Engineer: The target is a type II toxin-antitoxin system RelE/ParE family toxin from Enterococcus diestrammenae.

Target sequence: MAVFTIGYTQQFYQSLAELVSWWEEELLFTEAEISRFVTLIYDSLQKVRHFPKMYPEVSEVYGFTQPTHRIVIGKALALFYRVDEARQVIVVGRIFQTKQLKLQF

Starting nanobody: QVQLQESGGGLVQPGGSLRLSCAASGSTISTYVLGWYRQAPGKQRELVAAISSSGRTKYADSVKGRFTISRDNAKNTVYLQMNSLKPEDTAVYYCTAIDPSIYAFYWGQGTQVTVSS

Computed backbone of the complex, before any changes:
């Protein structure tokens, strides 16, 4: 079975940076708690490399025209990804709170 | 599942004081981040104060020096002492608790604070 590579978007990096800043500055998470969530995000994406469609497609819920999948981490943290079959790439989009709607990839 | 119940809101004159309490049930909150948010009519909900499990605090600039957040883990309760109240502090105040181990957010139903002559 082919293993996909991971392609991180600028939206992923920007949203991750904003989230980590919010965790540290407003939510007062410890460095260890922040590191654990960052690790969980990347570990989930490593699974997607082997099983690209293991997480549900949520395109209609968010109004996307391209097939888009969502990973949920813990109770309220999520991220988007898309599968580029032709290039064998997982395209990783925004990280967000699950209660947010009308998000861009 | 954690449930949060605020109390201590009410009507107070400018310059007065109130103490809000938030009792948690369903789980122990000793490892959680606790906080208070507020929402005035027509405005977005904003952070007022937060306190970590280790006792680190953060305050909105508009309340620094006037408000104090504290926690009593034995009573499973978080407090907000509000001194030198201003009409601008009028809002519904919401207690929050965050379990960082599972990224779970819990909210109370809110308590009204009204500061007016």

How does the binder sit?

Analyst: Its CDR3 places Tyr103 among the target's Trp23, Phe29, Phe37 and Leu77, and pairs backbones with target Lys75 and Ala76. CDR2 and the framework cover the target's Glu25 to Leu28. Numbering is sequential along each chain, not by antibody convention. All structures and binding effects here are computed, not measured.

Engineer: What does Ile51Arg+Ser101Thr+Tyr103Phe do to the binder?

Analyst: Ile51 grazes target Leu28, Ser101 grazes target Arg36 and Phe37, and Tyr103 hydrogen-bonds to target Trp23 and Gln97. The variant is computed to be unfavorable. Phe103 keeps the hydrophobic site without those bonds, Thr101 gains a backbone hydrogen bond to target Arg36, and Arg51 finds no lasting partner. Position 51 usually faces the nanobody's core, so a charge there may be costly.

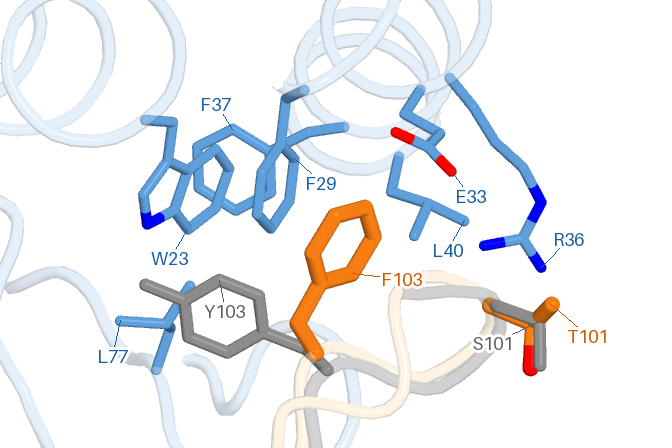
Tyr103Phe and Ser101Thr, with old side chains gray and new ones orange, near target Trp23, Arg36 and Phe37 in blue. Only one of the repeated predictions is pictured each time, with dashes for its possible hydrogen bonds; some don't hold up in repeat predictions, and the text doesn't count them.

Engineer: And Pro100Ile+Ser101Asp+Tyr103Met?

Analyst: Pro100 rests on target Phe29 and Glu33, near the loosely engaged Ser101 and the enclosed Tyr103. This set is predicted to diminish binding sharply. No reliable placement emerges, perhaps because the loop loses both a rigid proline and its aromatic anchor.

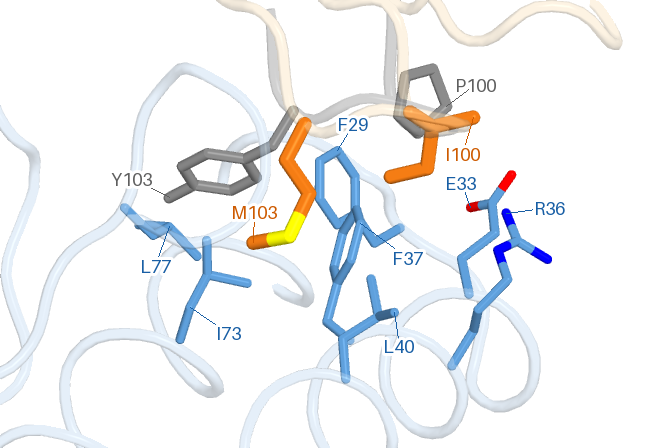
Tyr103Met and Pro100Ile with target Phe29, Glu33 and Phe37.

Engineer: What about Lys58His+Tyr103Trp?

Analyst: Lys58 lies along target Glu25, Glu26 and Leu28, while Tyr103 occupies the hydrophobic site. The pair is computed to be strongly unfavorable. His58 loses target Glu25. Trp103 reaches target Leu40 and Ile73 but gives up tyrosine's hydrogen bonds and the backbone pairing with target Ala76, suggesting that its bulk displaces the loop.

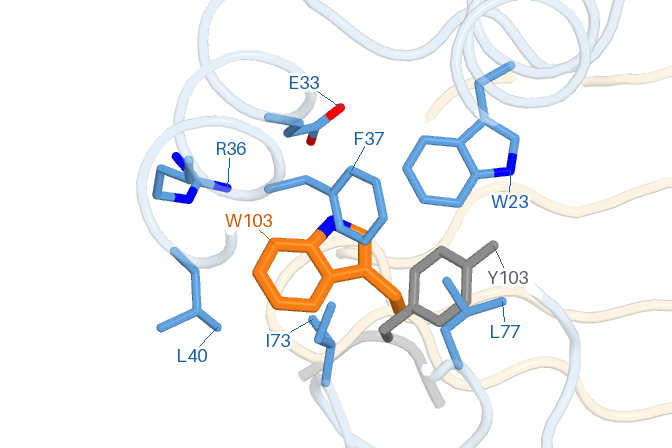
Tyr103Trp among target Trp23, Phe37, Leu40 and Ile73.

Engineer: How does Lys58Asn+Ser101Asp fare?

Analyst: It replaces the lysine beside target Glu25 and the serine near target Arg36. Predicted binding is essentially unchanged, so the starting design remains the incumbent. Asn58 hydrogen-bonds to the backbone of target Glu25, and Asp101's backbone bonds to target Arg36. These bonds may only offset the packing lost at target Glu26 and Leu27.

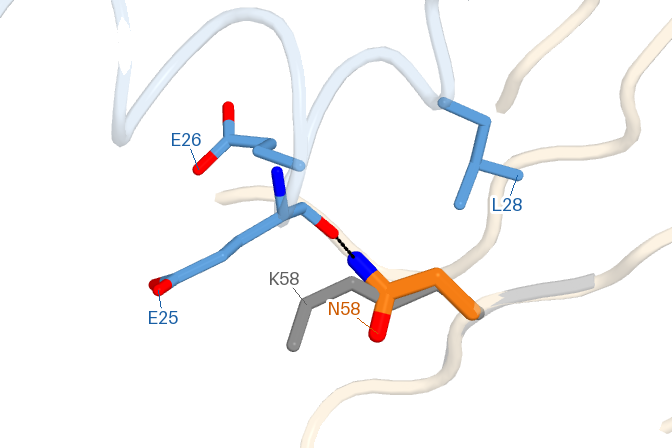
Lys58Asn beside target Glu25, Glu26 and Leu28.

Engineer: And Ile51Glu+Thr57Asp+Phe105Asp?

Analyst: Ile51 and Thr57 only brush target Leu28, whereas Phe105 covers target Trp22 and Leu27. The combination is predicted to diminish binding greatly, and its position is uncertain. Three new carboxylates probably suit this hydrophobic, acidic stretch poorly.

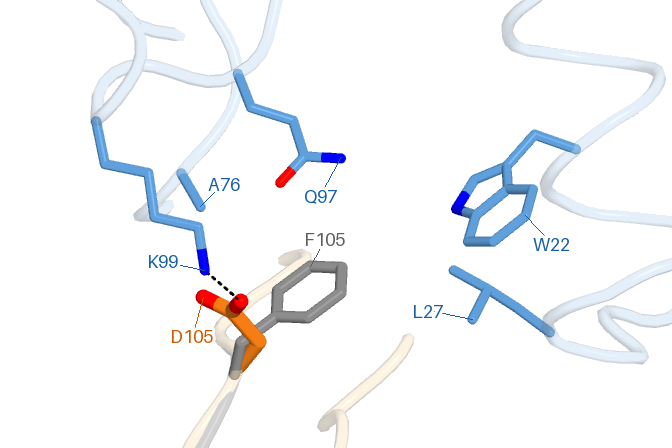
Phe105Asp near target Trp22 and Leu27.

Engineer: What happens with Ser52Phe+Ile102Val?

Analyst: Ser52 sits against target Leu28, and Ile102 meets target Lys75 through both backbone and side chain. The result is computed to be very unfavorable. There is no dependable complex to inspect, though a large ring in serine's place could crowd the target loop.

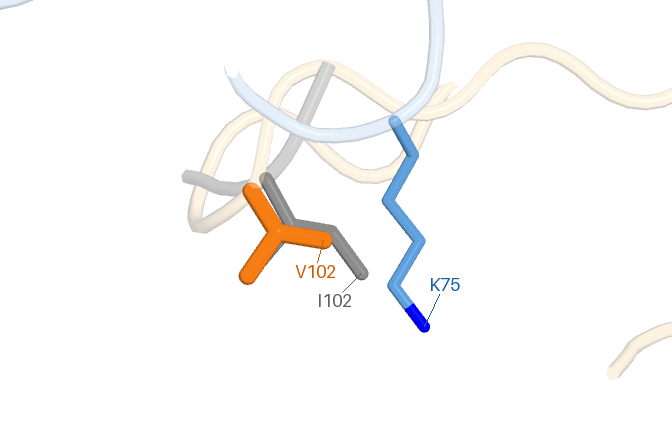
Ile102Val next to target Lys75.

Engineer: And Lys58Val+Ser101Tyr?

Analyst: Lys58 spans target Glu25, Glu26 and Leu28, while Ser101 hardly reaches target Arg36. This variant is predicted to boost binding and becomes the incumbent. Val58 keeps only target Leu28, which binder Arg56 now also lies against. Tyr101 leans on target Arg36 and bonds to it through the backbone. Thr101 and Asp101 made that bond too, so the ring's added packing may matter, though the two replacements cannot be separated.

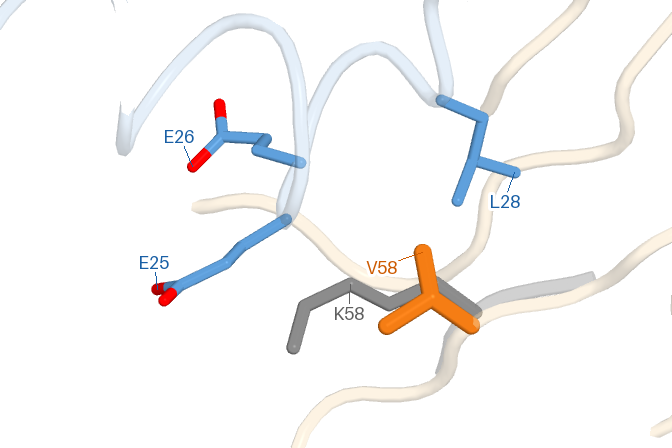
Lys58Val with target Glu25, Glu26 and Leu28.

Engineer: From there, what about Pro100Asp+Tyr101Phe?

Analyst: Pro100 contacts target Phe29 and Glu33, and Tyr101 contacts target Arg36. The change is computed to be highly unfavorable, leaving no trustworthy arrangement. Repulsion between Asp100 and target Glu33 is a plausible cause.

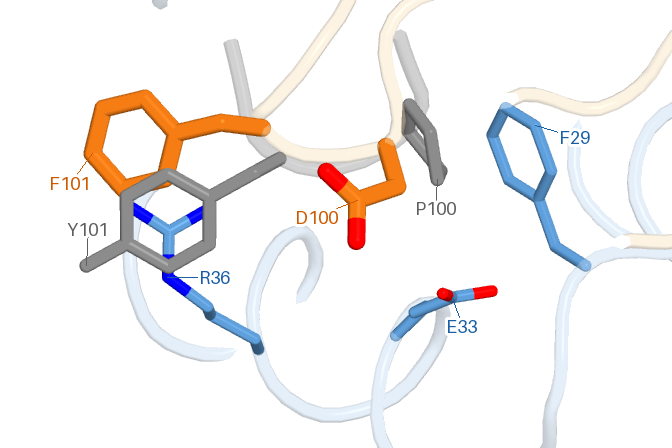
Pro100Asp and Tyr101Phe, laid onto the earlier design's pose, with target Phe29, Glu33 and Arg36.

Engineer: And Ser52Tyr+Pro100Thr+Tyr101Phe?

Analyst: That alters the same CDR3 pair, plus the serine against target Leu28. It is predicted to diminish binding severely, and the contacts cannot be read with confidence. As with Ser52Phe, an aromatic ring at 52 may lack room.

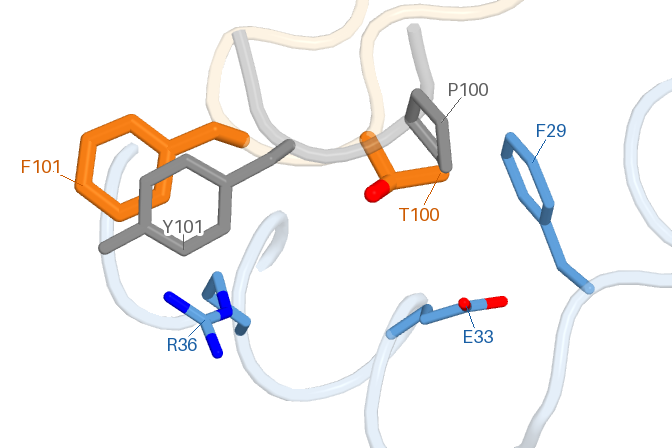
Pro100Thr and Tyr101Phe near target Phe29, Glu33 and Arg36.

Engineer: What does Val58Tyr+Pro100Thr+Tyr101Arg do?

Analyst: On the target, Val58 touches Leu28, Pro100 touches Phe29 and Glu33, and Tyr101 touches Arg36. The variant is computed to be unfavorable. Thr100 adds a hydrogen bond to target Glu33, but Arg101 keeps only the backbone bond to target Arg36. Tyr58 reaches target Glu26 while binder Tyr37 loses hold of it. Those losses may outweigh the new bond.

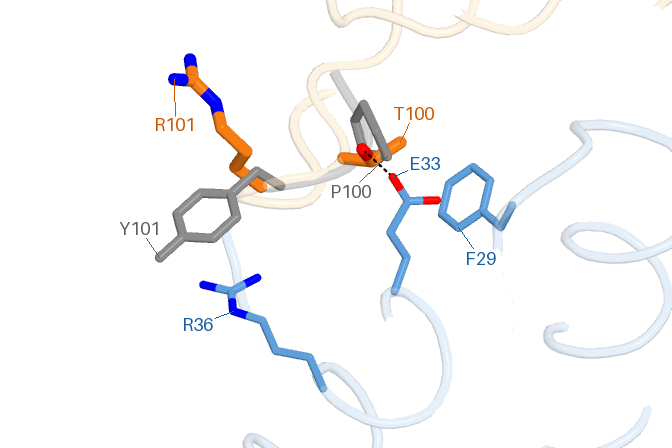
Pro100Thr and Tyr101Arg with target Phe29, Glu33 and Arg36.

Engineer: And Ala50Tyr+Arg56Glu?

Analyst: Ala50 skims target Glu26 and Leu28, while Arg56 lies on that leucine and hydrogen-bonds to its backbone. Together they are predicted to diminish binding when replaced this way. Tyr50 gains contact with target Glu26 and Leu27, but Glu56 nearly lets go. Glutamate cannot donate arginine's hydrogen bond, which probably contributes.

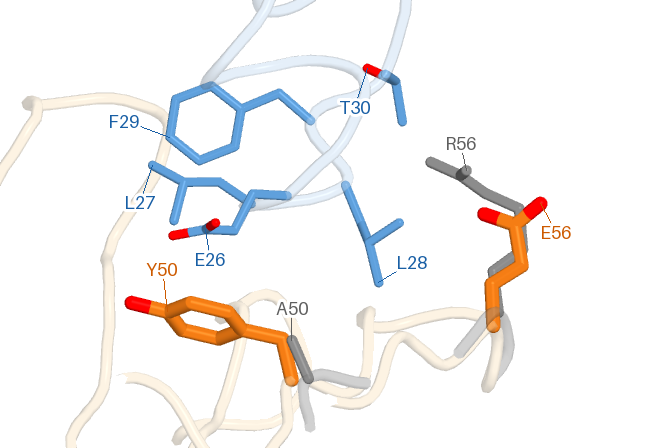
Ala50Tyr and Arg56Glu along target Glu26 to Thr30.

Engineer: How about Pro100Thr+Ile102Glu?

Analyst: Pro100 still rests on target Phe29 and Glu33, and Ile102 on target Lys75. This pair is computed to be favorable and joins the incumbent. Thr100 preserves proline's contacts and hydrogen-bonds to target Glu33. Glu102 retains just the backbone pairing with target Lys75. The new bond may help, as may an acid near that lysine, although no salt bridge appears.

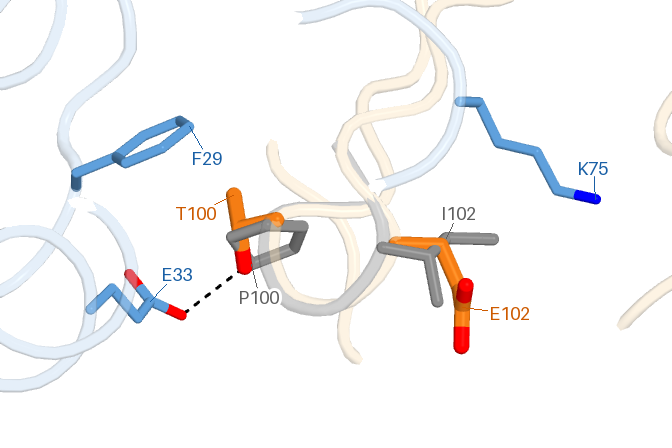
Pro100Thr and Ile102Glu with target Phe29, Glu33 and Lys75.

Engineer: And Arg56Trp+Tyr103Trp+Phe105Leu?

Analyst: Arg56 holds the backbone of target Leu28, Tyr103 fills the hydrophobic site, and Phe105 covers target Trp22 and Leu27. These replacements are predicted to diminish binding steeply, with no credible pose. Tryptophan may again be too large at 103, but two other contact residues change with it.

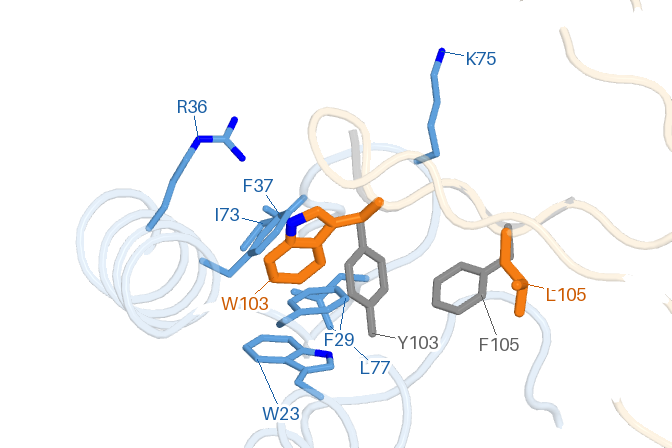
Tyr103Trp and Phe105Leu, laid onto the earlier design's pose, near target Trp23, Phe29 and Phe37.

Engineer: What follows from Arg56Lys+Thr100Ile+Glu102Ala?

Analyst: The outgoing residues hydrogen-bond to target Leu28, Glu33 and Lys75, respectively. The variant is computed to be unfavorable. Lys56 and Ile100 touch their partners without those bonds, while Ala102 keeps the backbone pairing. Packing alone seems a poor substitute for the polar interactions.

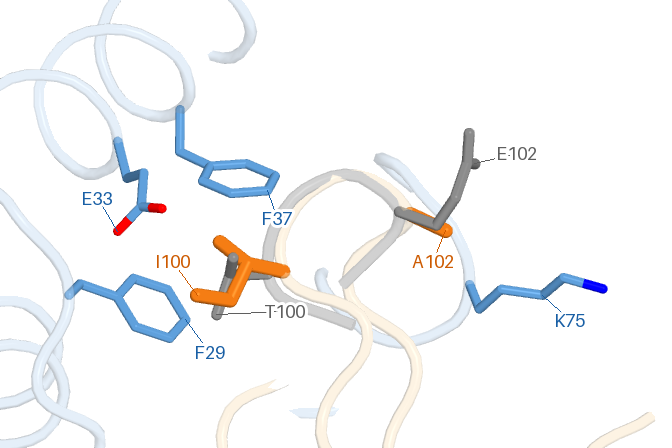
Thr100Ile and Glu102Ala near target Phe29, Glu33 and Lys75.

Engineer: And Val58Lys+Ile98Met+Tyr103Phe?

Analyst: Val58 touches target Leu28, Ile98 touches target Leu27, and Tyr103 still bonds to target Trp23, Gln97 and Ala76. Predicted to boost binding, this variant becomes the incumbent. The restored Lys58 hydrogen-bonds to the backbone of target Glu25, and Met98 spans target Trp23, Leu27 and Phe29. Phe103 drops tyrosine's bonds but reaches target Leu40 and Ile73. Methionine and phenylalanine may fill the hydrophobic surface better together. Phe103 also appeared in an unfavorable variant, so it cannot take the credit alone.

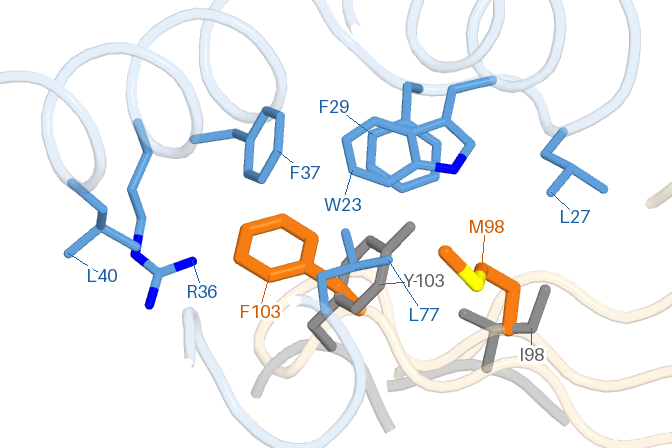
Tyr103Phe and Ile98Met among target Trp23, Leu27, Phe29 and Leu40.

Engineer: What about Thr100Ile+Phe103Leu+Phe105Asp?

Analyst: Thr100 bonds to target Glu33, Phe103 occupies the hydrophobic site, and Phe105 lies over target Trp22 and Leu27. The set is computed to be markedly unfavorable and cannot be placed reliably. Removing two rings and a hydroxyl probably strips away too much of CDR3's grip.

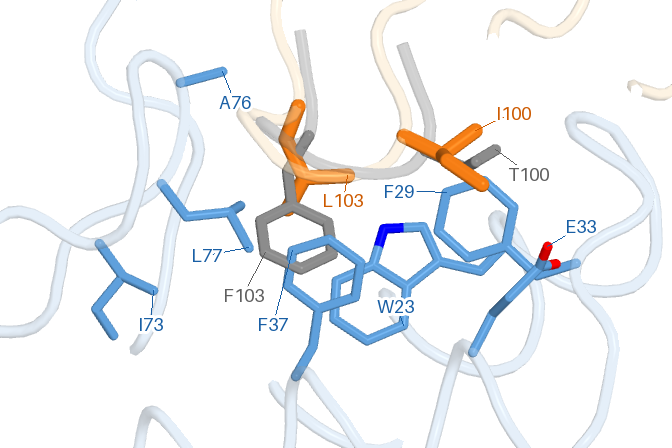
Phe103Leu and Thr100Ile with target Trp23, Phe29, Glu33 and Phe37.

Engineer: Which design is best overall?

Analyst: The incumbent, which differs from the start by Ile98Met+Pro100Thr+Ser101Tyr+Ile102Glu+Tyr103Phe, with position 58 back at lysine. It is computed to be far more favorable than the start, and its interface is modelled with confidence.

Final sequence: QVQLQESGGGLVQPGGSLRLSCAASGSTISTYVLGWYRQAPGKQRELVAAISSSGRTKYADSVKGRFTISRDNAKNTVYLQMNSLKPEDTAVYYCTAMDTYEFAFYWGQGTQVTVSS

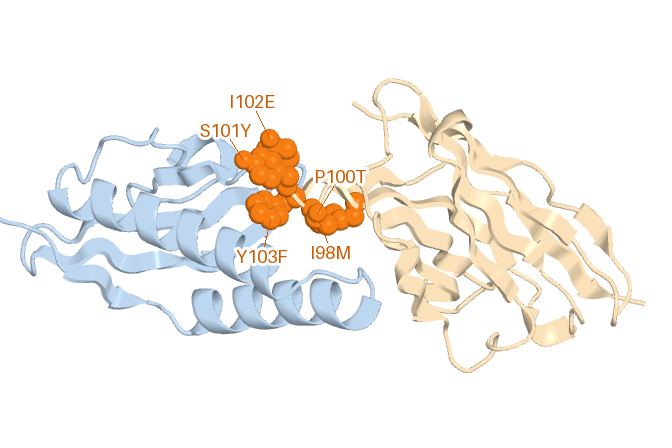
The whole final complex, with the target pale blue, the binder pale orange and side chains that differ from the start as orange spheres.

Engineer: So what does this target want from a binder?

Analyst: The predictions favor a hydrophobic center supplied by CDR3. That means a phenylalanine-sized ring at 103 among target Trp23, Phe29, Phe37, Leu40, Ile73 and Leu77, a flexible nonpolar chain at 98, and an aromatic at 105 over target Trp22 and Leu27.

Around that center they favor a small hydrogen-bond donor at 100 for target Glu33, tyrosine at 101 against target Arg36, and backbone pairing from 102 to target Lys75, where glutamate fits. Binder Arg56 and Lys58 hold the target's backbone at Leu28 and Glu25, while framework Tyr37 bonds to target Trp22 and Glu26.

They disfavor variants carrying large rings at 52, charges at 51, acids at 56 or 105, aspartate or isoleucine at 100, and tryptophan or nonaromatic chains at 103. Every variant combines replacements, so each preference for a single position remains an inference.